Minibinder variants against a Nocardiopsaceae N-acetyltransferase

The target was an N-acetyltransferase from Nocardiopsaceae.

Target sequence: MQEIVFPHIVTRAVRFASTAERSGEAVHDELSRHGLGGLPSRDVFASLWPKEFEGVAAQFLVEEPGSGRVGGYASLHSLNPLGRYVKCSVAADPEVLGSEGVAHAHALAVNYAFAMWNIRKVYFWVVDSGLPALRASGVEVHREGTLSEYVLDGERLRSARIFAVYREAWDADGAGYVRDAAAGRAA

Starting binder sequence: GKMDIFELVADSEDEFREKLKEFIEKNIDDETAQKFVDELDLDKVEETDERDIRKITLEDEKGNKLFINVMIDEEKGKHLAVVKVYDKN

Structure prediction before any mutation:
Amino acid sequence: MQEIVFPHIVTRAVRFASTAERSGEAVHDELSRHGLGGLPSRDVFASLWPKEFEGVAAQFLVEEPGSGRVGGYASLHSLNPLGRYVKCSVAADPEVLGSEGVAHAHALAVNYAFAMWNIRKVYFWVVDSGLPALRASGVEVHREGTLSEYVLDGERLRSARIFAVYREAWDADGAGYVRDAAAGRAA
Amino acid sequence: GKMDIFELVADSEDEFREKLKEFIEKNIDDETAQKFVDELDLDKVEETDERDIRKITLEDEKGNKLFINVMIDEEKGKHLAVVKVYDKN
């Protein structure tokens, strides 16, 4: 089956936007204003903001398409050719994007990863949570592990849960969900 | 510098080049857009692990950059691309 996975960056509910239009400081301020937790300090965030033309990682602001409001952030990082994986982080504010927008932000990031690189899987590392945002796509999400006392959250060490989405599952279910979302069809 | 990103769908190479030119014009200027489109060779691709996506990078003498990731349906001529343009200025 020659299913072409196109790296969509726009759906009816979200638009992935360029980091070049905004400084890392401005993005951090916007995300902080929306209450997104777990971000590096403003100065560290700005210094780590990637220049996409320099690497294999991709990083996006997540905007509400009608207003252009920044409601989230998507990052594809730690691309490992030997392990054929990439790590994905998505922070998406349902107050700005809605529940559909949160789902689309996660699906677009995974879809972009599989479209752009010859990888087998996309990892999510989350703190004491699942990945309910991927449920709408119908993709199978594998829980691969839990690292106890792994992430400092304020003054407490919390567990990191590791989830994986595999290429075969994405080809079967997730790619179609994104294609329909990009075409404006409801899933 | 300033960078912008655009998702581009075209049904032929000619349409692709025209839409690409318009995007670069909007972000830099007409001269740069024409030079990049004229220099663009869709068969001169960077080596990559993903063979279904052509990855092309161009840079002019002023430091402007164009990055293209495109999939081409050879039979139908459909071009699906994510394009990034960097305005050095």

All structures and outcomes described here were predicted by computation, and none was measured.

The first mutant, E7L, replaced a glutamate on the binder's first strand that lay against target F6 and I9 and hydrogen-bonded to target H8 and the backbone of I9. The mutation was predicted to be deleterious. No reliable bound arrangement emerged, probably because a leucine side chain could supply neither hydrogen bond.

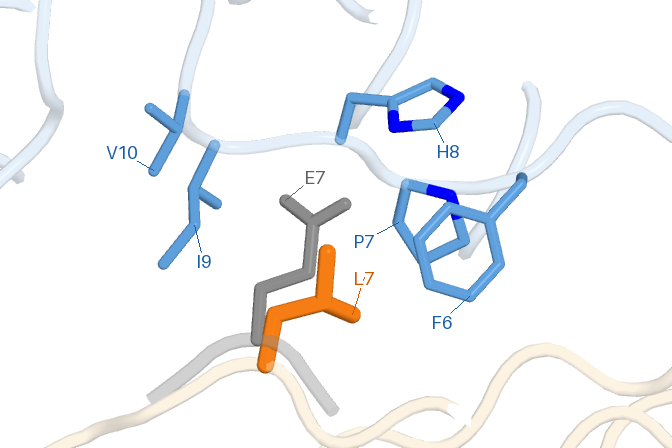
E7L laid onto the earlier design's pose, with the old side chain in gray, the new one in orange and target F6, P7, H8, I9 and V10 in blue. Here and below, any dashes link polar atoms that lie close in one sampled model; only those that persist from model to model count as bonds in the text.

D87S changed an aspartate on the binder's fourth strand that had no consistent contact with the target. Its predicted effect was neutral. Serine made no lasting contact either, and the starting design remained the incumbent, the best design so far.

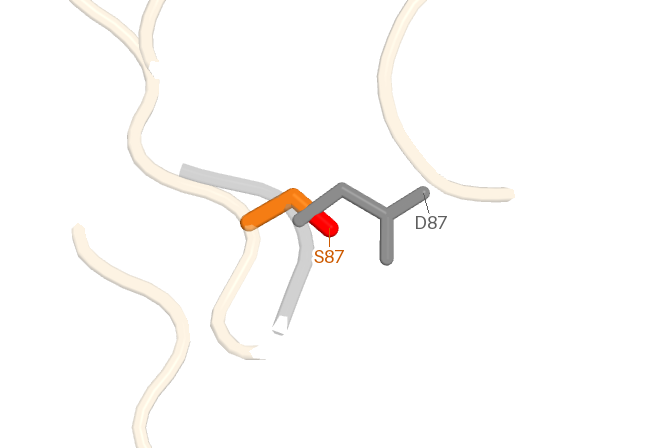
D87S, with no target residue near enough to be drawn.

In a binder loop, E50N replaced a glutamate that only grazed target N118. This mutation was predicted to be beneficial, and the mutant became the incumbent. The asparagine hydrogen-bonded to the backbone of target A115, suggesting that a shorter, uncharged side chain able to donate a hydrogen bond suited this helical part of the target.

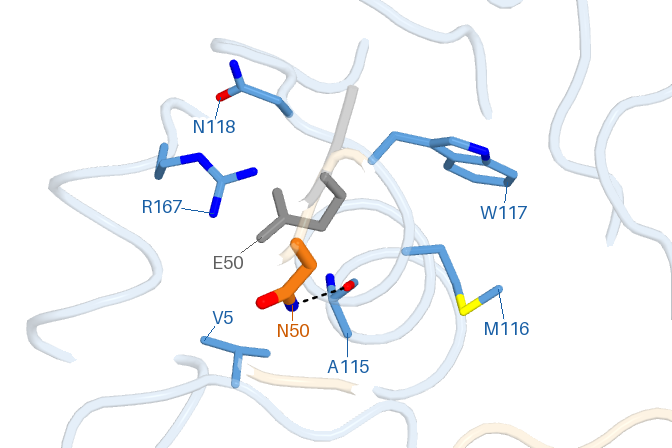
E50N beside target A115, M116, W117, N118 and R167.

I5W put tryptophan in place of a first-strand isoleucine that rested against target I9, A17 and S18. The prediction was deleterious, and the binder could not be placed with confidence. The indole ring may have been too large for the space among these residues.

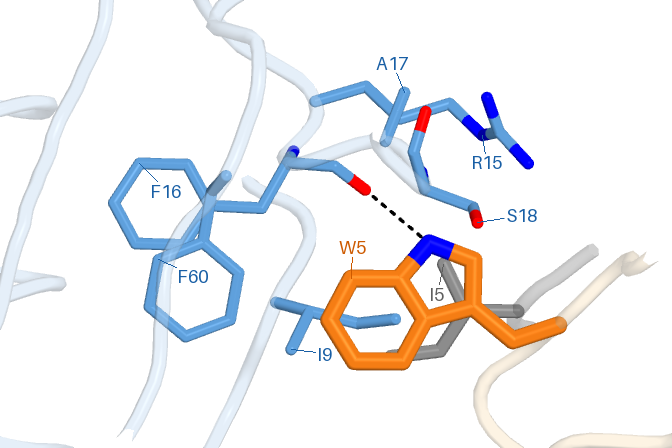
I5W among target I9, A17, S18 and F60.

I5Y exchanged the same isoleucine, with its contacts to target I9, A17 and S18, for tyrosine. It too was predicted to be deleterious, with an uncertain binding mode. Together, the two mutants suggested that the site poorly accommodated a large, rigid ring.

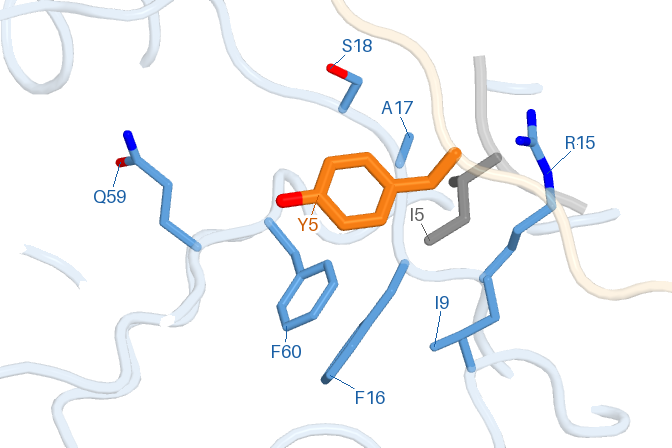
I5Y among target I9, A17, S18, Q59 and F60.

On the fourth strand, K84F replaced a lysine that had formed a salt bridge with target E52 in the starting design but had no stable partner in the incumbent. The change was predicted to be deleterious. Phenylalanine merely brushed target Y112, so it probably added hydrophobic surface without burying much of it.

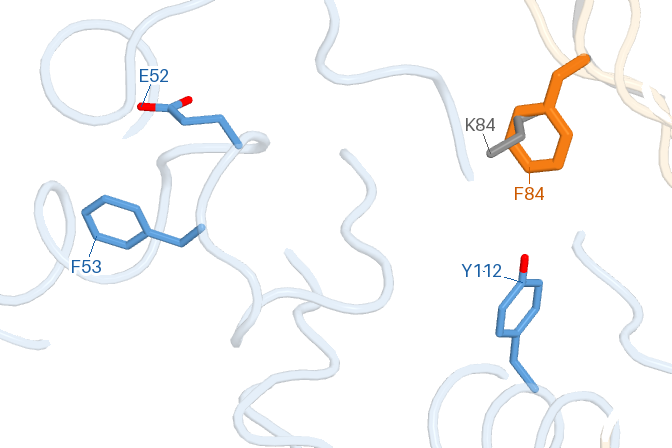
K84F near target E52, F53 and Y112.

E7T shortened the first-strand glutamate, which in the incumbent touched target I9 and hydrogen-bonded to target H8 and the backbone of I9 and V10. A strongly deleterious effect was predicted, and no dependable complex was obtained. Threonine is polar, but it presumably lacked the reach and the paired carboxylate oxygens needed to engage this target loop.

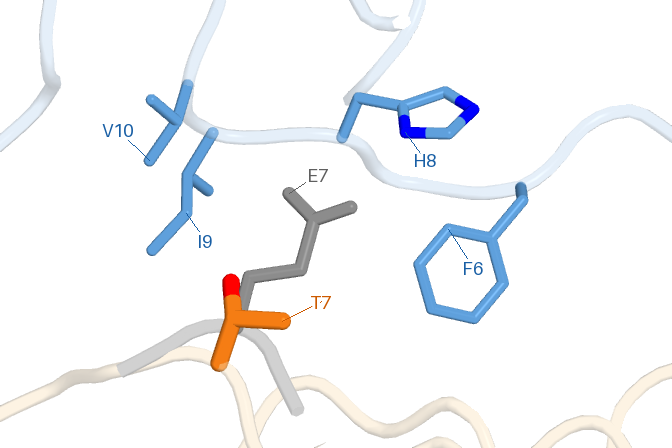
E7T beside target F6, H8, I9 and V10.

N50L substituted leucine for the loop asparagine that hydrogen-bonded to the backbone of target A115. It was predicted to be deleterious. Leucine settled against target M116 and W117, but these nonpolar contacts apparently did not repay the loss of the hydrogen bond.

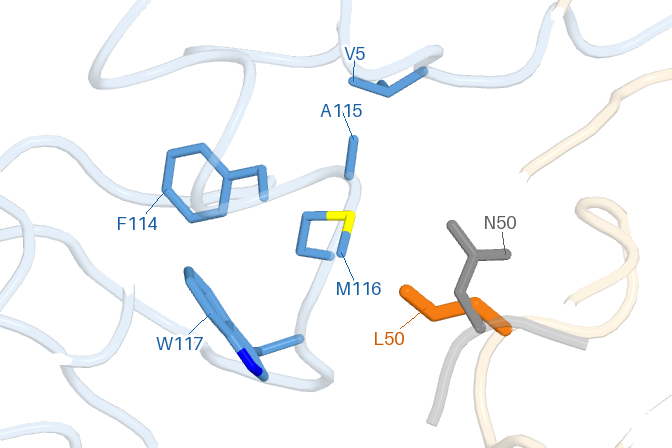
N50L beside target F114, A115, M116 and W117.

K84Y placed tyrosine at the fourth-strand position where lysine had no persistent target contact. Here the predicted effect was again deleterious, even though the tyrosine formed a hydrogen bond to target Y112. The contacts did not explain this, although both aromatic replacements may have suffered from giving up a charged, well-solvated side chain.

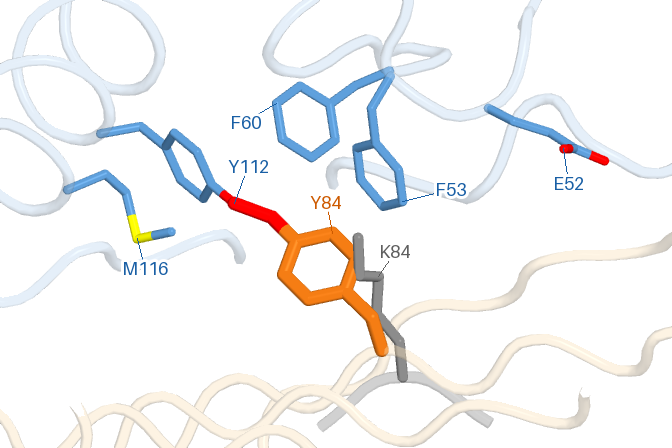
K84Y near target E52, F53, Y112 and M116.

F6E changed the binder's own F6, a first-strand residue in marginal contact with target I9. The mutation was predicted to be beneficial and joined E50N in the incumbent. Glutamate touched target I9 just as lightly, so no new contact accounted for the gain. A charged residue may simply have suited a position pointing away from the binder's main contact face.

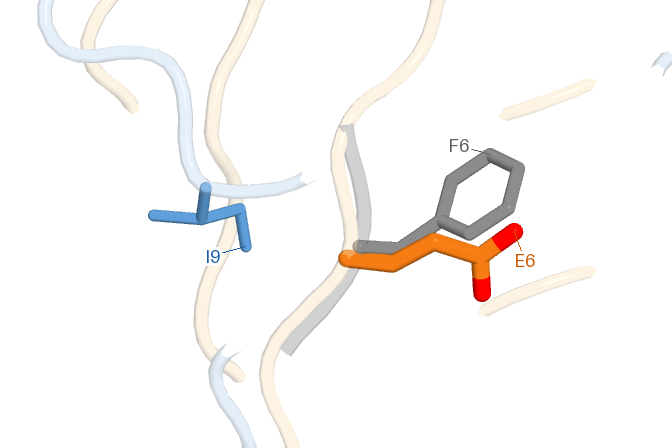
Binder F6E near target I9.

I5S introduced serine where isoleucine contacted target I9, A17 and S18 and now also made a backbone hydrogen bond to target R15. The predicted result was neutral, and the incumbent kept isoleucine. Serine preserved the backbone bond and added a hydrogen bond to target S18. Nearby, binder M3 came to rest on S18 and binder D4 formed a salt bridge with R15, while binder E7 and I53 lost their packing against target I9 and F6, respectively. The gains seem to have offset the lost packing.

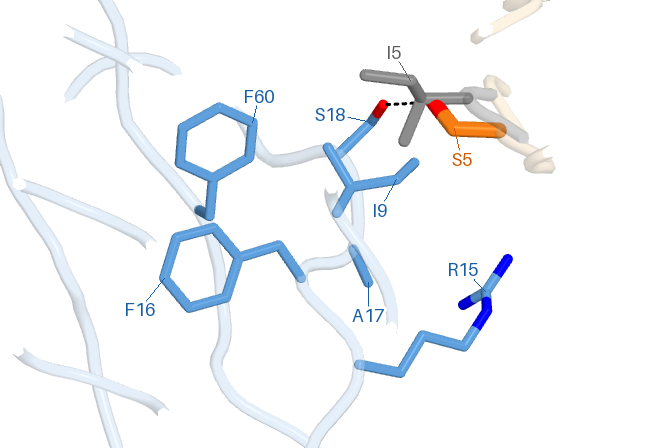
I5S among target I9, R15, A17, S18 and F60.

E6I replaced the recently installed glutamate, which scarcely reached target I9, with isoleucine. This was predicted to be deleterious, although the contact remained equally faint. Glutamate had now outranked two hydrophobic residues, consistent with a preference for polarity that had little to do with direct recognition.

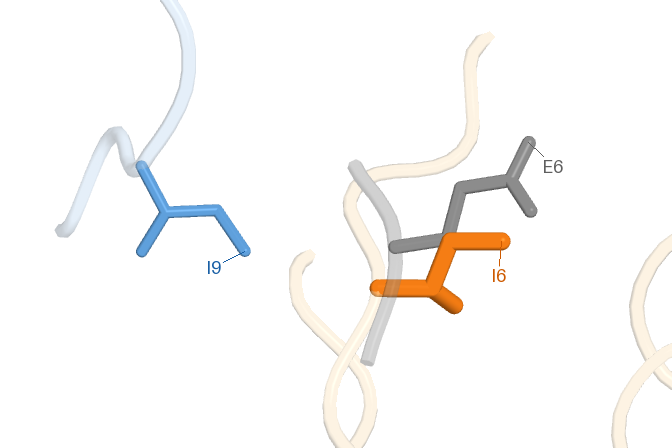
E6I near target I9.

I5G removed the side chain that lay against target I9, A17 and S18, at a residue whose backbone bonded to target R15. The mutation was predicted to be strongly deleterious. Only the backbone bond survived. Unlike serine, glycine offered nothing in exchange for the lost packing, and its flexibility may also have loosened the strand.

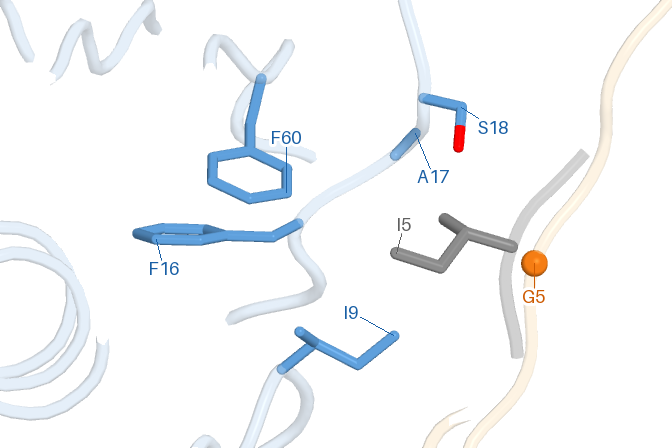
I5G among target I9, F16, A17, S18 and F60.

I5R put a long, charged side chain at the same position, in place of the isoleucine that met target I9, A17 and S18 and bonded through its backbone to R15. The prediction was again strongly deleterious. Arginine lay against target I9 and F60, the backbone bond moved to target S18, and binder I53 lost contact with target F6. A bulky cation in partly nonpolar surroundings was a likely cause.

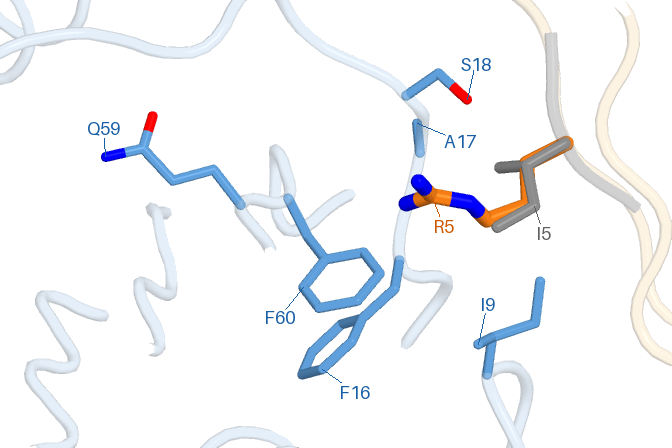
I5R among target I9, A17, S18, Q59 and F60.

On the third strand, V70Y enlarged a valine that made no sustained contact with the target. It was predicted to be beneficial and was carried forward with F6E/E50N. The tyrosine did not engage the target either. Elsewhere, binder E7 gained packing against target H8, binder K76 approached the like-charged target R179, and binder I53 parted from target F6. These mixed shifts gave no clear explanation, and the effect may have been indirect, acting through the binder's fold.

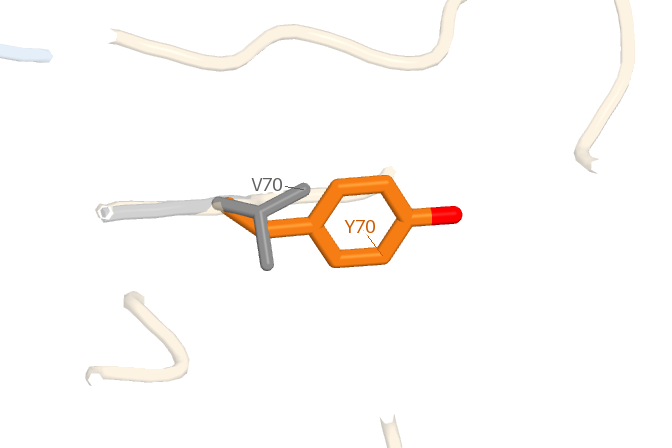
V70Y, with no target residue within drawing distance.

V9Q altered a first-strand valine at the fringe of the interface, just touching target R185. The change was predicted to be neutral and was not retained. Glutamine made the same slight contact, and the separation of binder K76 from target R179 brought no evident advantage.

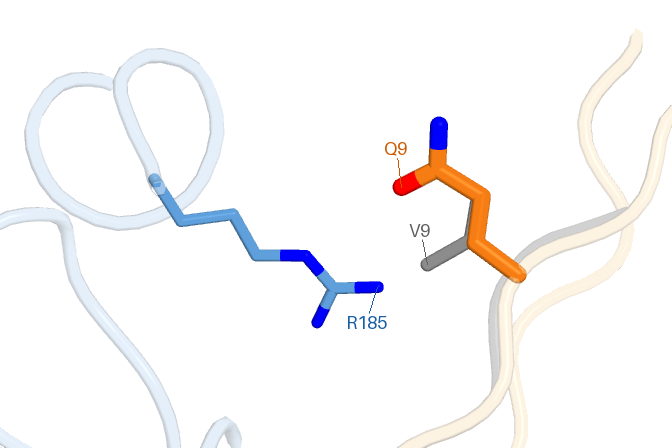
V9Q near target R185.

M3F replaced a first-strand methionine that was in glancing contact with target S18. A neutral effect was predicted, leaving the incumbent unchanged. The new residue made a backbone hydrogen bond to S18, binder I53 regained target F6, and binder D49 traded packing against target W117 for a hydrogen bond to target N118. Binder I5, however, lost its backbone bond to target R15 and its contact with target A17, so the changes may have cancelled out.

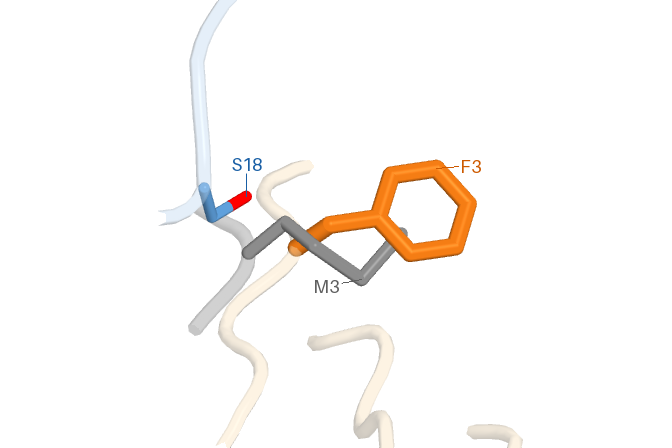
M3F beside target S18.

N69A trimmed a third-strand asparagine that sat against target M116. The mutation was predicted to be beneficial and entered the incumbent. Alanine kept the M116 contact, while binder E7 gained packing against target F6, binder N50 hydrogen-bonded to target R167, and binder R51 met target V5. Binder I5 lost its backbone bond to target R15, and binder D49 lost its contacts with target W117 and N118. A methyl group was plausibly a better neighbor for methionine than a polar amide, and may have let the binder settle differently.

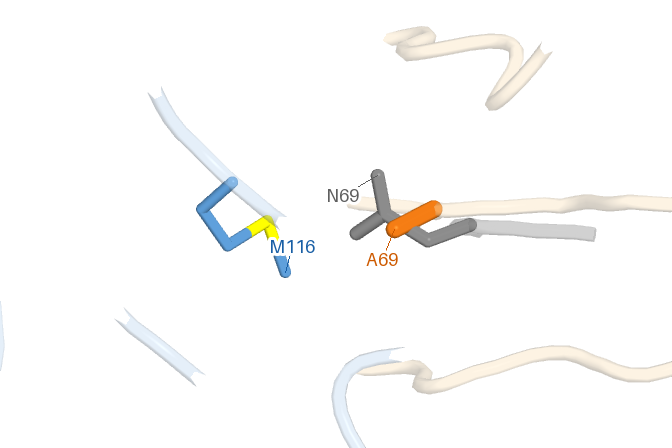
N69A beside target M116.

The best design overall was F6E/E50N/N69A/V70Y, which was predicted to be far better than the starting binder.

Final binder sequence: GKMDIEELVADSEDEFREKLKEFIEKNIDDETAQKFVDELDLDKVEETDNRDIRKITLEDEKGNKLFIAYMIDEEKGKHLAVVKVYDKN

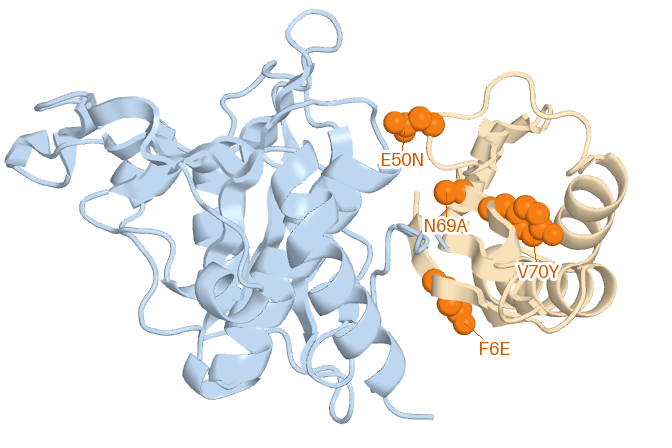
The whole final complex, with the target in pale blue, the binder in pale orange and the side chains of F6E/E50N/N69A/V70Y as orange spheres.

The predictions favored a binder anchored by two positions on its first strand. Position 7 called for glutamate, which in the final model hydrogen-bonded to target H8 and the backbone of I9 and V10 and formed a salt bridge with target R185. Position 5 suited isoleucine, a medium-sized aliphatic residue that fitted against target I9, A17, S18 and F60, although serine did about as well with a different set of contacts. Alongside these anchors, binder M71, L80 and V82 together covered the nonpolar target residues I4, F6, P7 and I9, but no mutant tested their importance.

Around target A115, M116 and R167, the predictions favored an uncharged, hydrogen-bonding asparagine at binder position 50 and a small, nonpolar alanine at 69. Away from the main contacts, they preferred glutamate at binder position 6 and tyrosine at 70, for reasons the interface did not reveal. The binder residues to avoid, by the same predictions, were leucine or threonine at 7, large aromatics and especially glycine or arginine at 5, leucine or glutamate at 50, hydrophobic residues at 6, and aromatic rings in place of lysine at 84.